Mutations in a minibinder designed against Neisseriaceae DNA polymerase subunit III

Target, DNA polymerase subunit III from Neisseriaceae (possibly a single domain): MKSLSVFLVALTLSACAATGTQFDSFKQPSEGQSMIYVYRPKAFIGGGVHFKVAANDTIIGRLRNGGYVEKELPPGEYDIWAQTEAKRSILVELKPNETRCVRAGVNMGMWVGRPYFETVSLNECKKGIQGLKQSS

Starting binder, 84 residues: ELVIEFDFPGEDGDPEEMLRMFEQFFEQELITVDIFIRAMGYDPEDPEDVANFFENFAEYAMRNSPQMMQFYLRVLAEYMRQQQ

Predicted structure:
């Protein structure tokens, strides 16, 4: 049945929300600096929502469905946050020469989706970020 | 004018429970396809977003259950009917 398959393929053009470089490996921060990754596994619920992610007053990037953002930052304590109809945030401490990960997603609200964040181990991050594309 | 108000699950809410709620509302004609598309975080006026919605929905439904696949097919059928 070509017509249904062709129709579904036409509806499912592979224009991903995140179109940047596919994740390969964690970059090492410069000496004395830190690295933060925020990744968002592909999902149906909330899949069209996207938002800027910030560390304190510094924009890390715009996080899209199936994407990740990365930023080299000085060591310190950071409020990793985003805002749609609501602000959601998580506190993350970055130590010198450390790479840390935050998993993000979208919980659906009445009008728009709301971001959520949780810290994860590097091992969990490595599994979840595979296949994701750098987002902007 | 139809106004739908939901008790939105908290930040730890079960997404599958939310989808079952929307399925009930869709079957009772309390929401339209466009309202459902928007509720899932997509722009129903953007053809690329609508395509992404159906692609992601289809993938989710295939992995979830026959009931969710039936829901997907009903939403797709109604969307296609509206395009005539």
């Amino acid at each position: 049945m070509k017509s249904l398959s062709v129709f579904l393929v036409a509806l499912t053009l592979s224009a991903c929300a995140a179109t940047g470089t596919q994740f390969d490996s964690f970059k090492q921060p410069s000496e004395g600096q830190s690295m933060i990754y925020v990744y968002r596994p592909k999902a149906f619920i909330g899949g069209g929502v996207h938002f800027k992610v910030a560390a304190n007053d510094t924009i890390i990037g715009r996080l899209r469905n199936g994407g990740y953002v990365e930023k080299e930052l000085p060591p310190g304590e950071y409020d990793i946050w985003a805002q749609t109809e609501a602000k959601r945030s998580i506190l993350v401490e970055l130590k010198p020469n450390e790479t840390r990960c935050v998993r993000a997603g979208v919980n659906m609200g009445m009008w728009v989706g709301r971001p959520y964040f949780e810290t994860v181990s590097l091992n969990e991050c490595k599994k979840g970020i595979q296949g994701l594309k750098q987002s902007s | 004018e139809l106004v739908i108000e939901f008790d939105f699950p908290g930040e730890d809410g079960d997404p599958e429970e939310m989808l079952r709620m929307f399925e009930q509302f869709f079957e009772q004609e309390l929401i339209t396809v466009d309202i459902f598309i928007r509720a899932m975080g997509y722009d129903p006026e953007d053809p690329e977003d609508v395509a992404n919605f159906f692609e992601n929905f289809a993938e989710y439904a295939m992995r979830n259950s026959p009931q969710m696949m039936q829901f997907y097919l009903r939403v797709l059928a109604e969307y296609m009917r509206q395009q005539q």

The site centered on target loop residues K42 to V49. Binder L19, M40, Y42, F53, N56, F57 and Y60 surrounded target F44, while binder M40 and G41 formed backbone hydrogen bonds with the glycine-rich stretch beyond it. Binder E55 paired with target K42, and binder M18 and F8 rested against target strand residues M108 and R114, respectively. All structures and outcomes here came from computational prediction and scoring of the interface, not from measurement.

The first candidate, P15E with Y42F and F57L, scored below the starting design. Binder Y42 had hydrogen-bonded to the backbone of target F44, binder F57 had packed against that residue, and binder P15 had grazed target I45. Losing a hydroxyl and an aromatic ring beside F44 may have mattered, but the variant could not be placed reliably on the target.

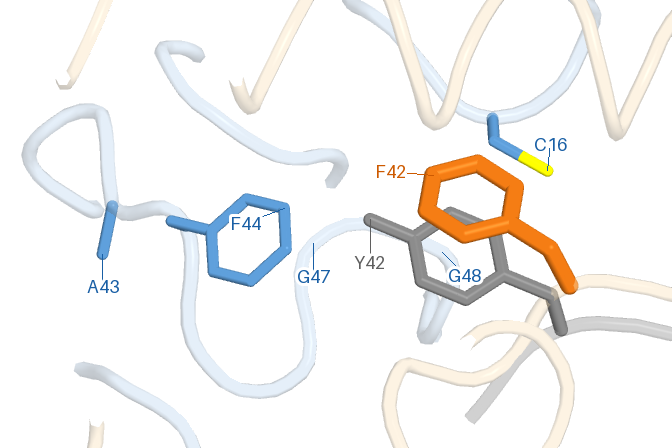
Y42F near target F44, G47 and G48, with the old side chain gray, the new one orange and target residues blue. Here and below, any dashes link polar atoms that lie close in one sampled model; the text goes by what most predictions agree on, which may be fewer bonds.

With M18R, in helix 1, computed binding went up. Arginine kept methionine's packing against target M108 and added hydrogen bonds to the backbone of target G109 and M110, a combination suited to its aliphatic stem and polar tip. The pose shifted, pairing binder E11 with target R114 and settling binder P15 against target I45. This design became the running best.

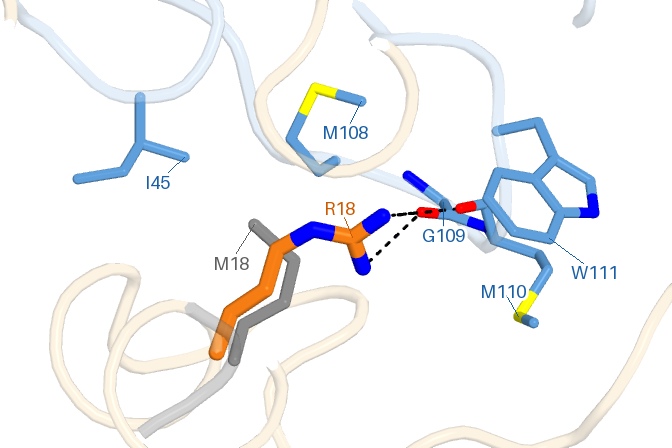
M18R beside target M108, G109, M110 and W111.

E45D with N52D left computed binding essentially unchanged. Neither binder position, in a loop and helix 3 respectively, held a consistent target contact before or after, and the mutations were not retained.

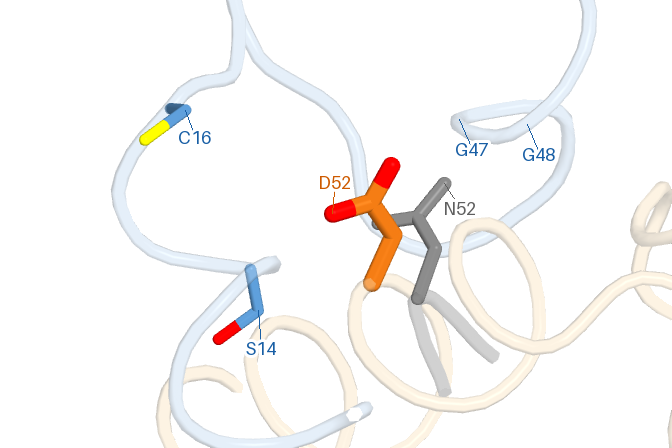
N52D near target S14, C16, G47 and G48.

I4F scored about level with the running best and was set aside. Neither isoleucine nor the larger ring engaged the target from this part of the binder's N-terminal loop.

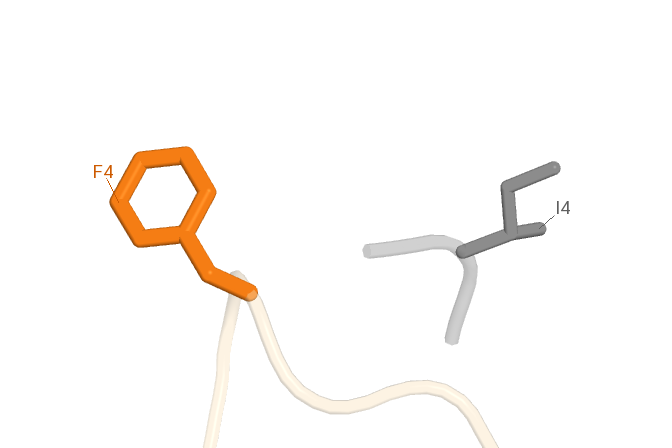
I4F, with the old binder overlaid on the new pose and no target residue close enough to draw.

The loop mutation G10D was computed to be unfavorable. Glycine had brushed target M108, whereas aspartate found no steady partner. Binder D12 gained contact with target N107, but binder E11 lost its salt bridge to target R114. An extra charge or reduced flexibility may have rearranged this already acidic loop.

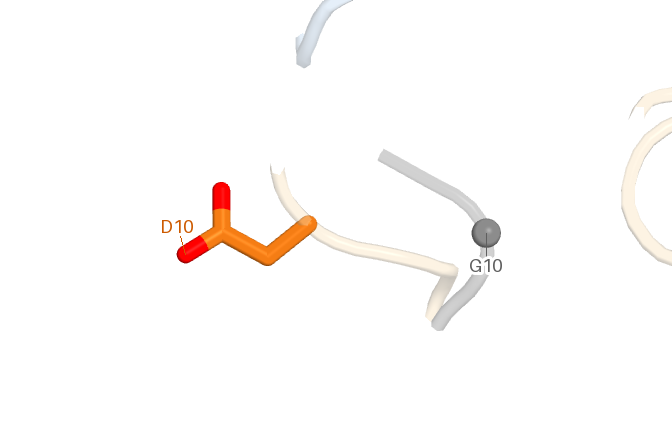
G10D, with the old binder overlaid on the new pose and no target residue in range.

D49V, N52D and P66E together scored above the running best. In helix 3, binder D49 had only skimmed target G48, whereas valine packed against target C16. Binder D52 now contacted target S14 and C16, hydrogen-bonding to S14 and the backbone of A15 and C16. Binder position 66 remained unengaged. Since N52D had made no such contacts earlier, the nearby valine may have helped seat it, although no mutation was isolated. All three were carried forward.

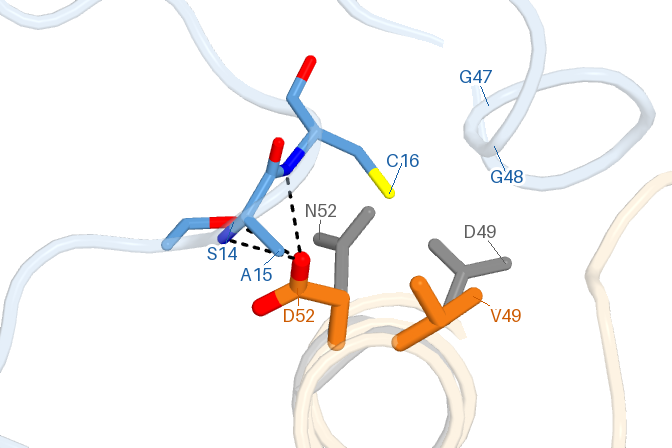
N52D and D49V beside target S14, A15, C16 and G48.

Computed binding went down sharply with V49W and N56S. Binder V49 had contacted target C16, and binder N56 target F44, but the variant yielded no dependable pose. Crowding by tryptophan and lost packing from the shorter serine were both possible causes.

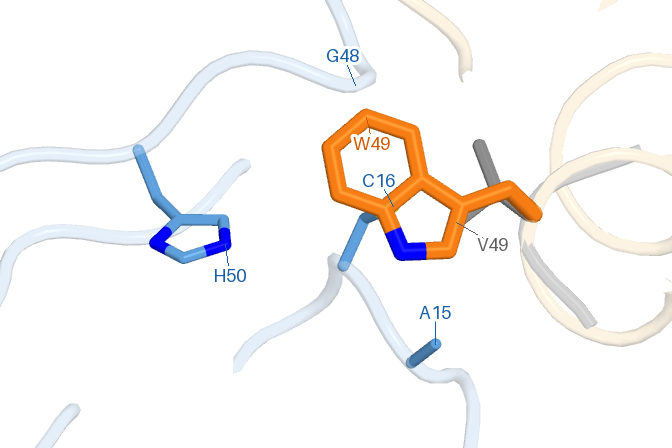
V49W overlaid on the earlier design's pose, near target A15, C16, G48 and H50.

R18M with Y72V scored far below the running best. Methionine still reached target M108 but could not supply arginine's hydrogen bonds to target G109 and M110. Binder P15 and I35 also lost their packing against target I45 and W111, respectively. This agreed with the earlier gain from arginine, although Y72V, which made no steady target contact, might also have disturbed helix 4.

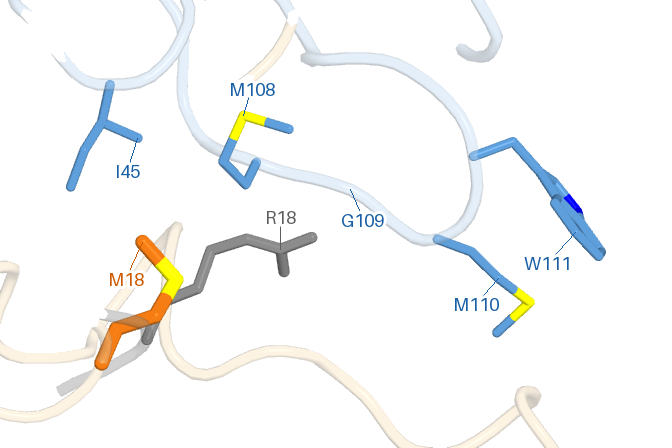
R18M beside target I45, M108, G109 and M110.

The combination of L2S and N56F was computed to be favorable. Binder N56 had packed against target F44 alone, whereas phenylalanine reached target C16, A17, K42 and F44. The broad nonpolar ring, bridging two target segments from helix 3, was a plausible explanation, since binder position 2 had no steady contact in either form, but the mutations were not tested separately. Both joined the running best.

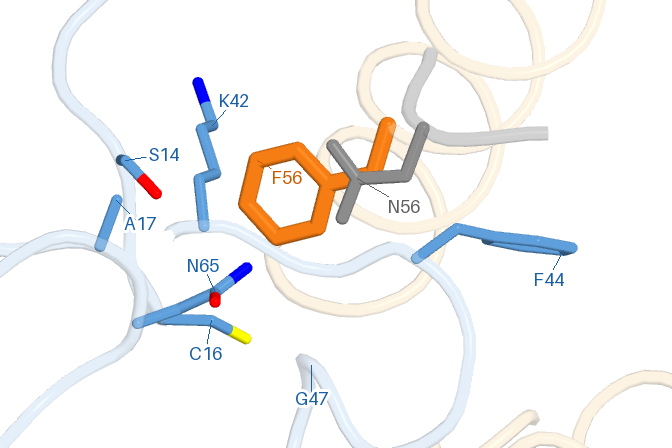
N56F among target C16, A17, K42 and F44.

F6E with L73E was computed to be strongly unfavorable. Neither position engaged the target before or after, yet the pose moved. Binder D12 lost its backbone hydrogen bond to target M108 and its salt bridge to target R114, while binder E11 gained a salt bridge to target R88. Replacing hydrophobic side chains with charges may have altered the binder's own packing.

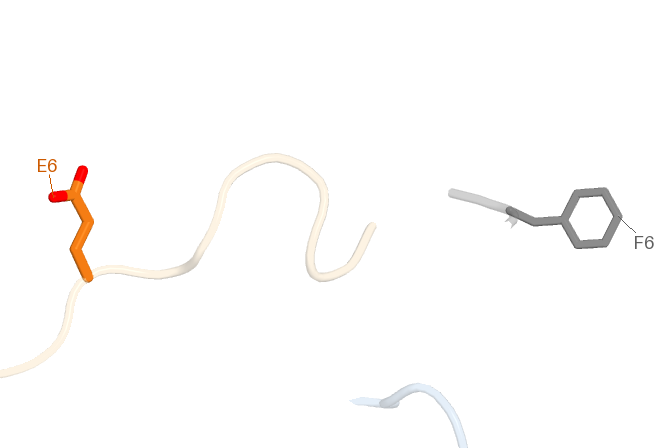
F6E, with the old binder overlaid on the new pose and no target residue near enough to show.

P9G made no appreciable difference to computed binding and was not kept. Glycine lightly touched target M110, where proline had lacked a steady contact. Binder E11 lost its packing against target G109, and binder D12 its backbone bond to target M108, suggesting that those two contacts were dispensable.

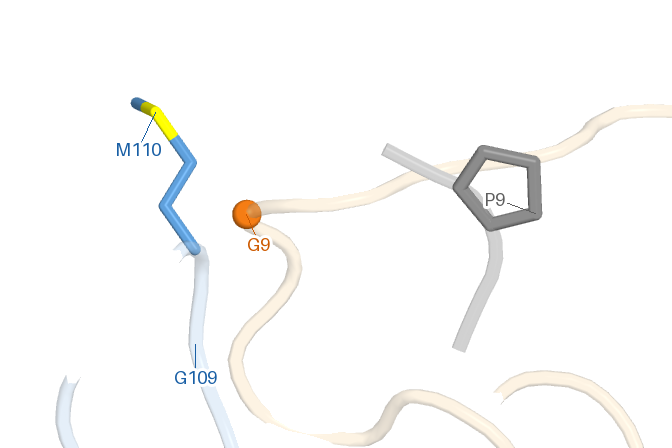
P9G near target G109 and M110, with the old binder overlaid on the new pose.

When F6E, P9G and N64Q were combined, computed binding went down. None of the original residues had engaged the target; afterward, binder E6 and G9 grazed target K87 and R114, respectively, and binder Q64 stayed free. In the shifted pose, binder D12 paired with target R88, but binder R18 lost its hydrogen bond to target M110. The recurrence of F6E with a displaced pose cast suspicion on it without isolating it.

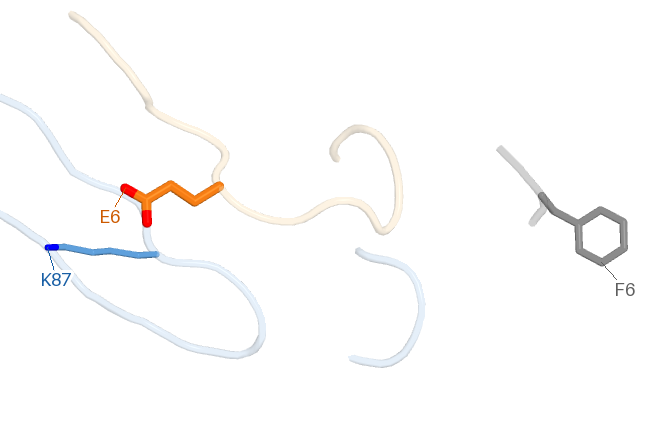
F6E near target K87, with the old binder overlaid on the new pose.

F22M with A77S scored below the running best. Binder F22, in helix 1, had lain against target W111, and methionine did not keep that contact, perhaps because a flat ring better suits the indole. Binder position 77 had no steady partner either way. The pose also shifted, and binder R18 lost its bond to target M110.

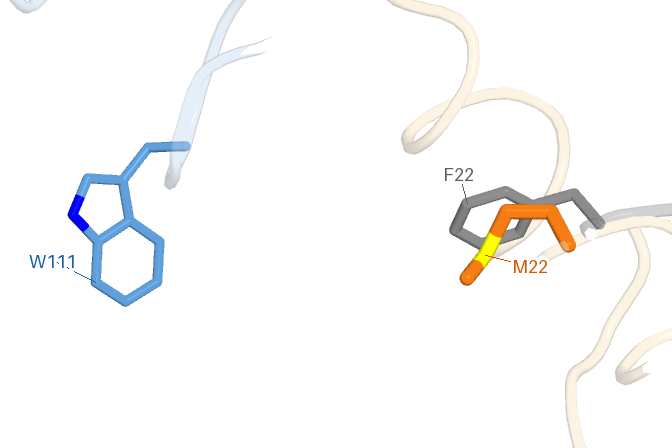
F22M beside target W111.

G10D, E55Y and F56Y sent computed binding down steeply. Binder Y56 retained target K42 and F44 but gave up C16 and A17, possibly because its hydroxyl fitted poorly there. Binder position 55 lost a marginal contact with target V9, and binder position 10 exchanged a light touch on target M108 for others on R88 and R114. Binder F22 also left target W111. G10D had been unfavorable alone, so the tyrosines could not take all the blame.

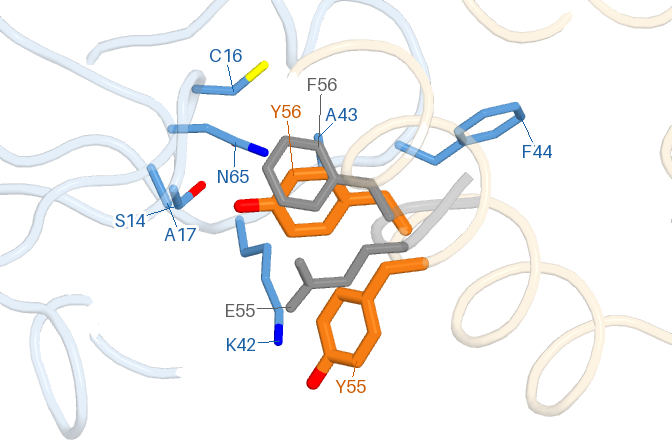
F56Y and E55Y near target C16, A17, K42 and F44.

The candidate carrying D12E, F53L and E59D scored far below the running best. Lengthening binder residue 12 traded its bonds with target M108 and R114 for packing against target N107. Shortening binder residue 59 removed its salt bridge to target K42, while binder L53 still met target F44. Both acidic mutations preserved charge, suggesting that reach mattered, although losing the ring at 53 may have contributed.

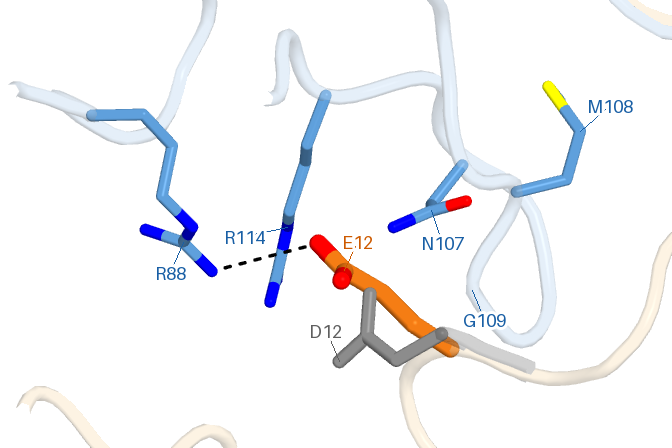
D12E among target R88, N107, M108 and R114.

M40F with F56Y was computed to be markedly unfavorable. Binder residue 40, in helix 2, kept its backbone bond to target G46, but its packing moved from target F44 to I45. Binder Y56 hydrogen-bonded to target S14 yet again lost C16 and A17, and binder D12 lost its salt bridge to target R114. Both larger side chains may have fitted poorly around F44.

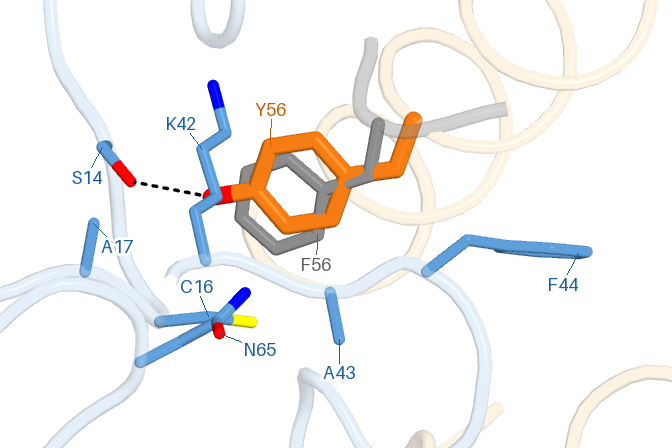
F56Y near target S14, C16, A17, K42 and F44.

Q67E with L73E scored about the same as the running best and was not adopted. Both helix 4 positions lacked steady target contacts throughout. Tolerance of L73E here pointed further toward F6E as the cause of their earlier joint loss.

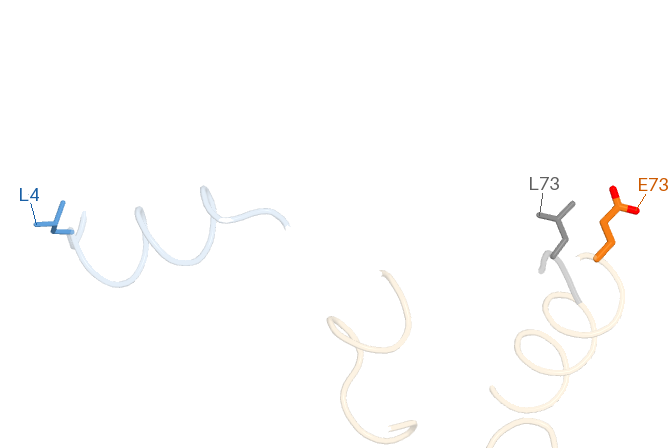
L73E near target L4.

The best design overall carried L2S, M18R, D49V, N52D, N56F and P66E. It scored far above the start, with a confidently predicted interface.

Final binder: ESVIEFDFPGEDGDPEERLRMFEQFFEQELITVDIFIRAMGYDPEDPEVVADFFEFFAEYAMRNSEQMMQFYLRVLAEYMRQQQ

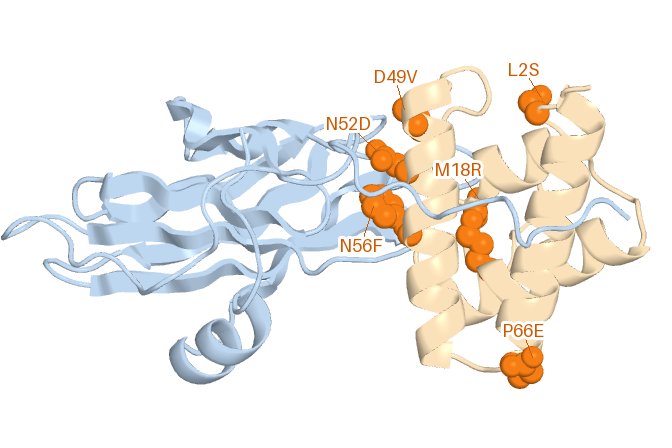
The final complex, with the target pale blue, the binder pale orange and side chains that differ from the start as orange spheres.

The predictions favored a largely aromatic enclosure for target F44, built from binder M40, Y42, F53, F56, F57 and Y60, with backbone bonds from binder M40 and G41 to target G46 and G48. Nonpolar binder P15 and L19 covered target I45, and binder F22, I35 and A39 covered target W111. Around this core, they favored arginine at binder position 18 for the backbone of target G109 and M110, and binder V49, D52 and F56 for target S14 to A17. Acids of suitable length completed the interface, with binder E11 and D12 meeting target R114 and binder E59 meeting target K42.

The predictions disfavored G10D on its own. The other warnings came from combined mutations and were less certain: tyrosine or serine at binder position 56, bulky rings at 40 or 49, loss of the rings at 22, 53 or 57, altered acid length at 12 or 59, and a negative charge in place of binder F6.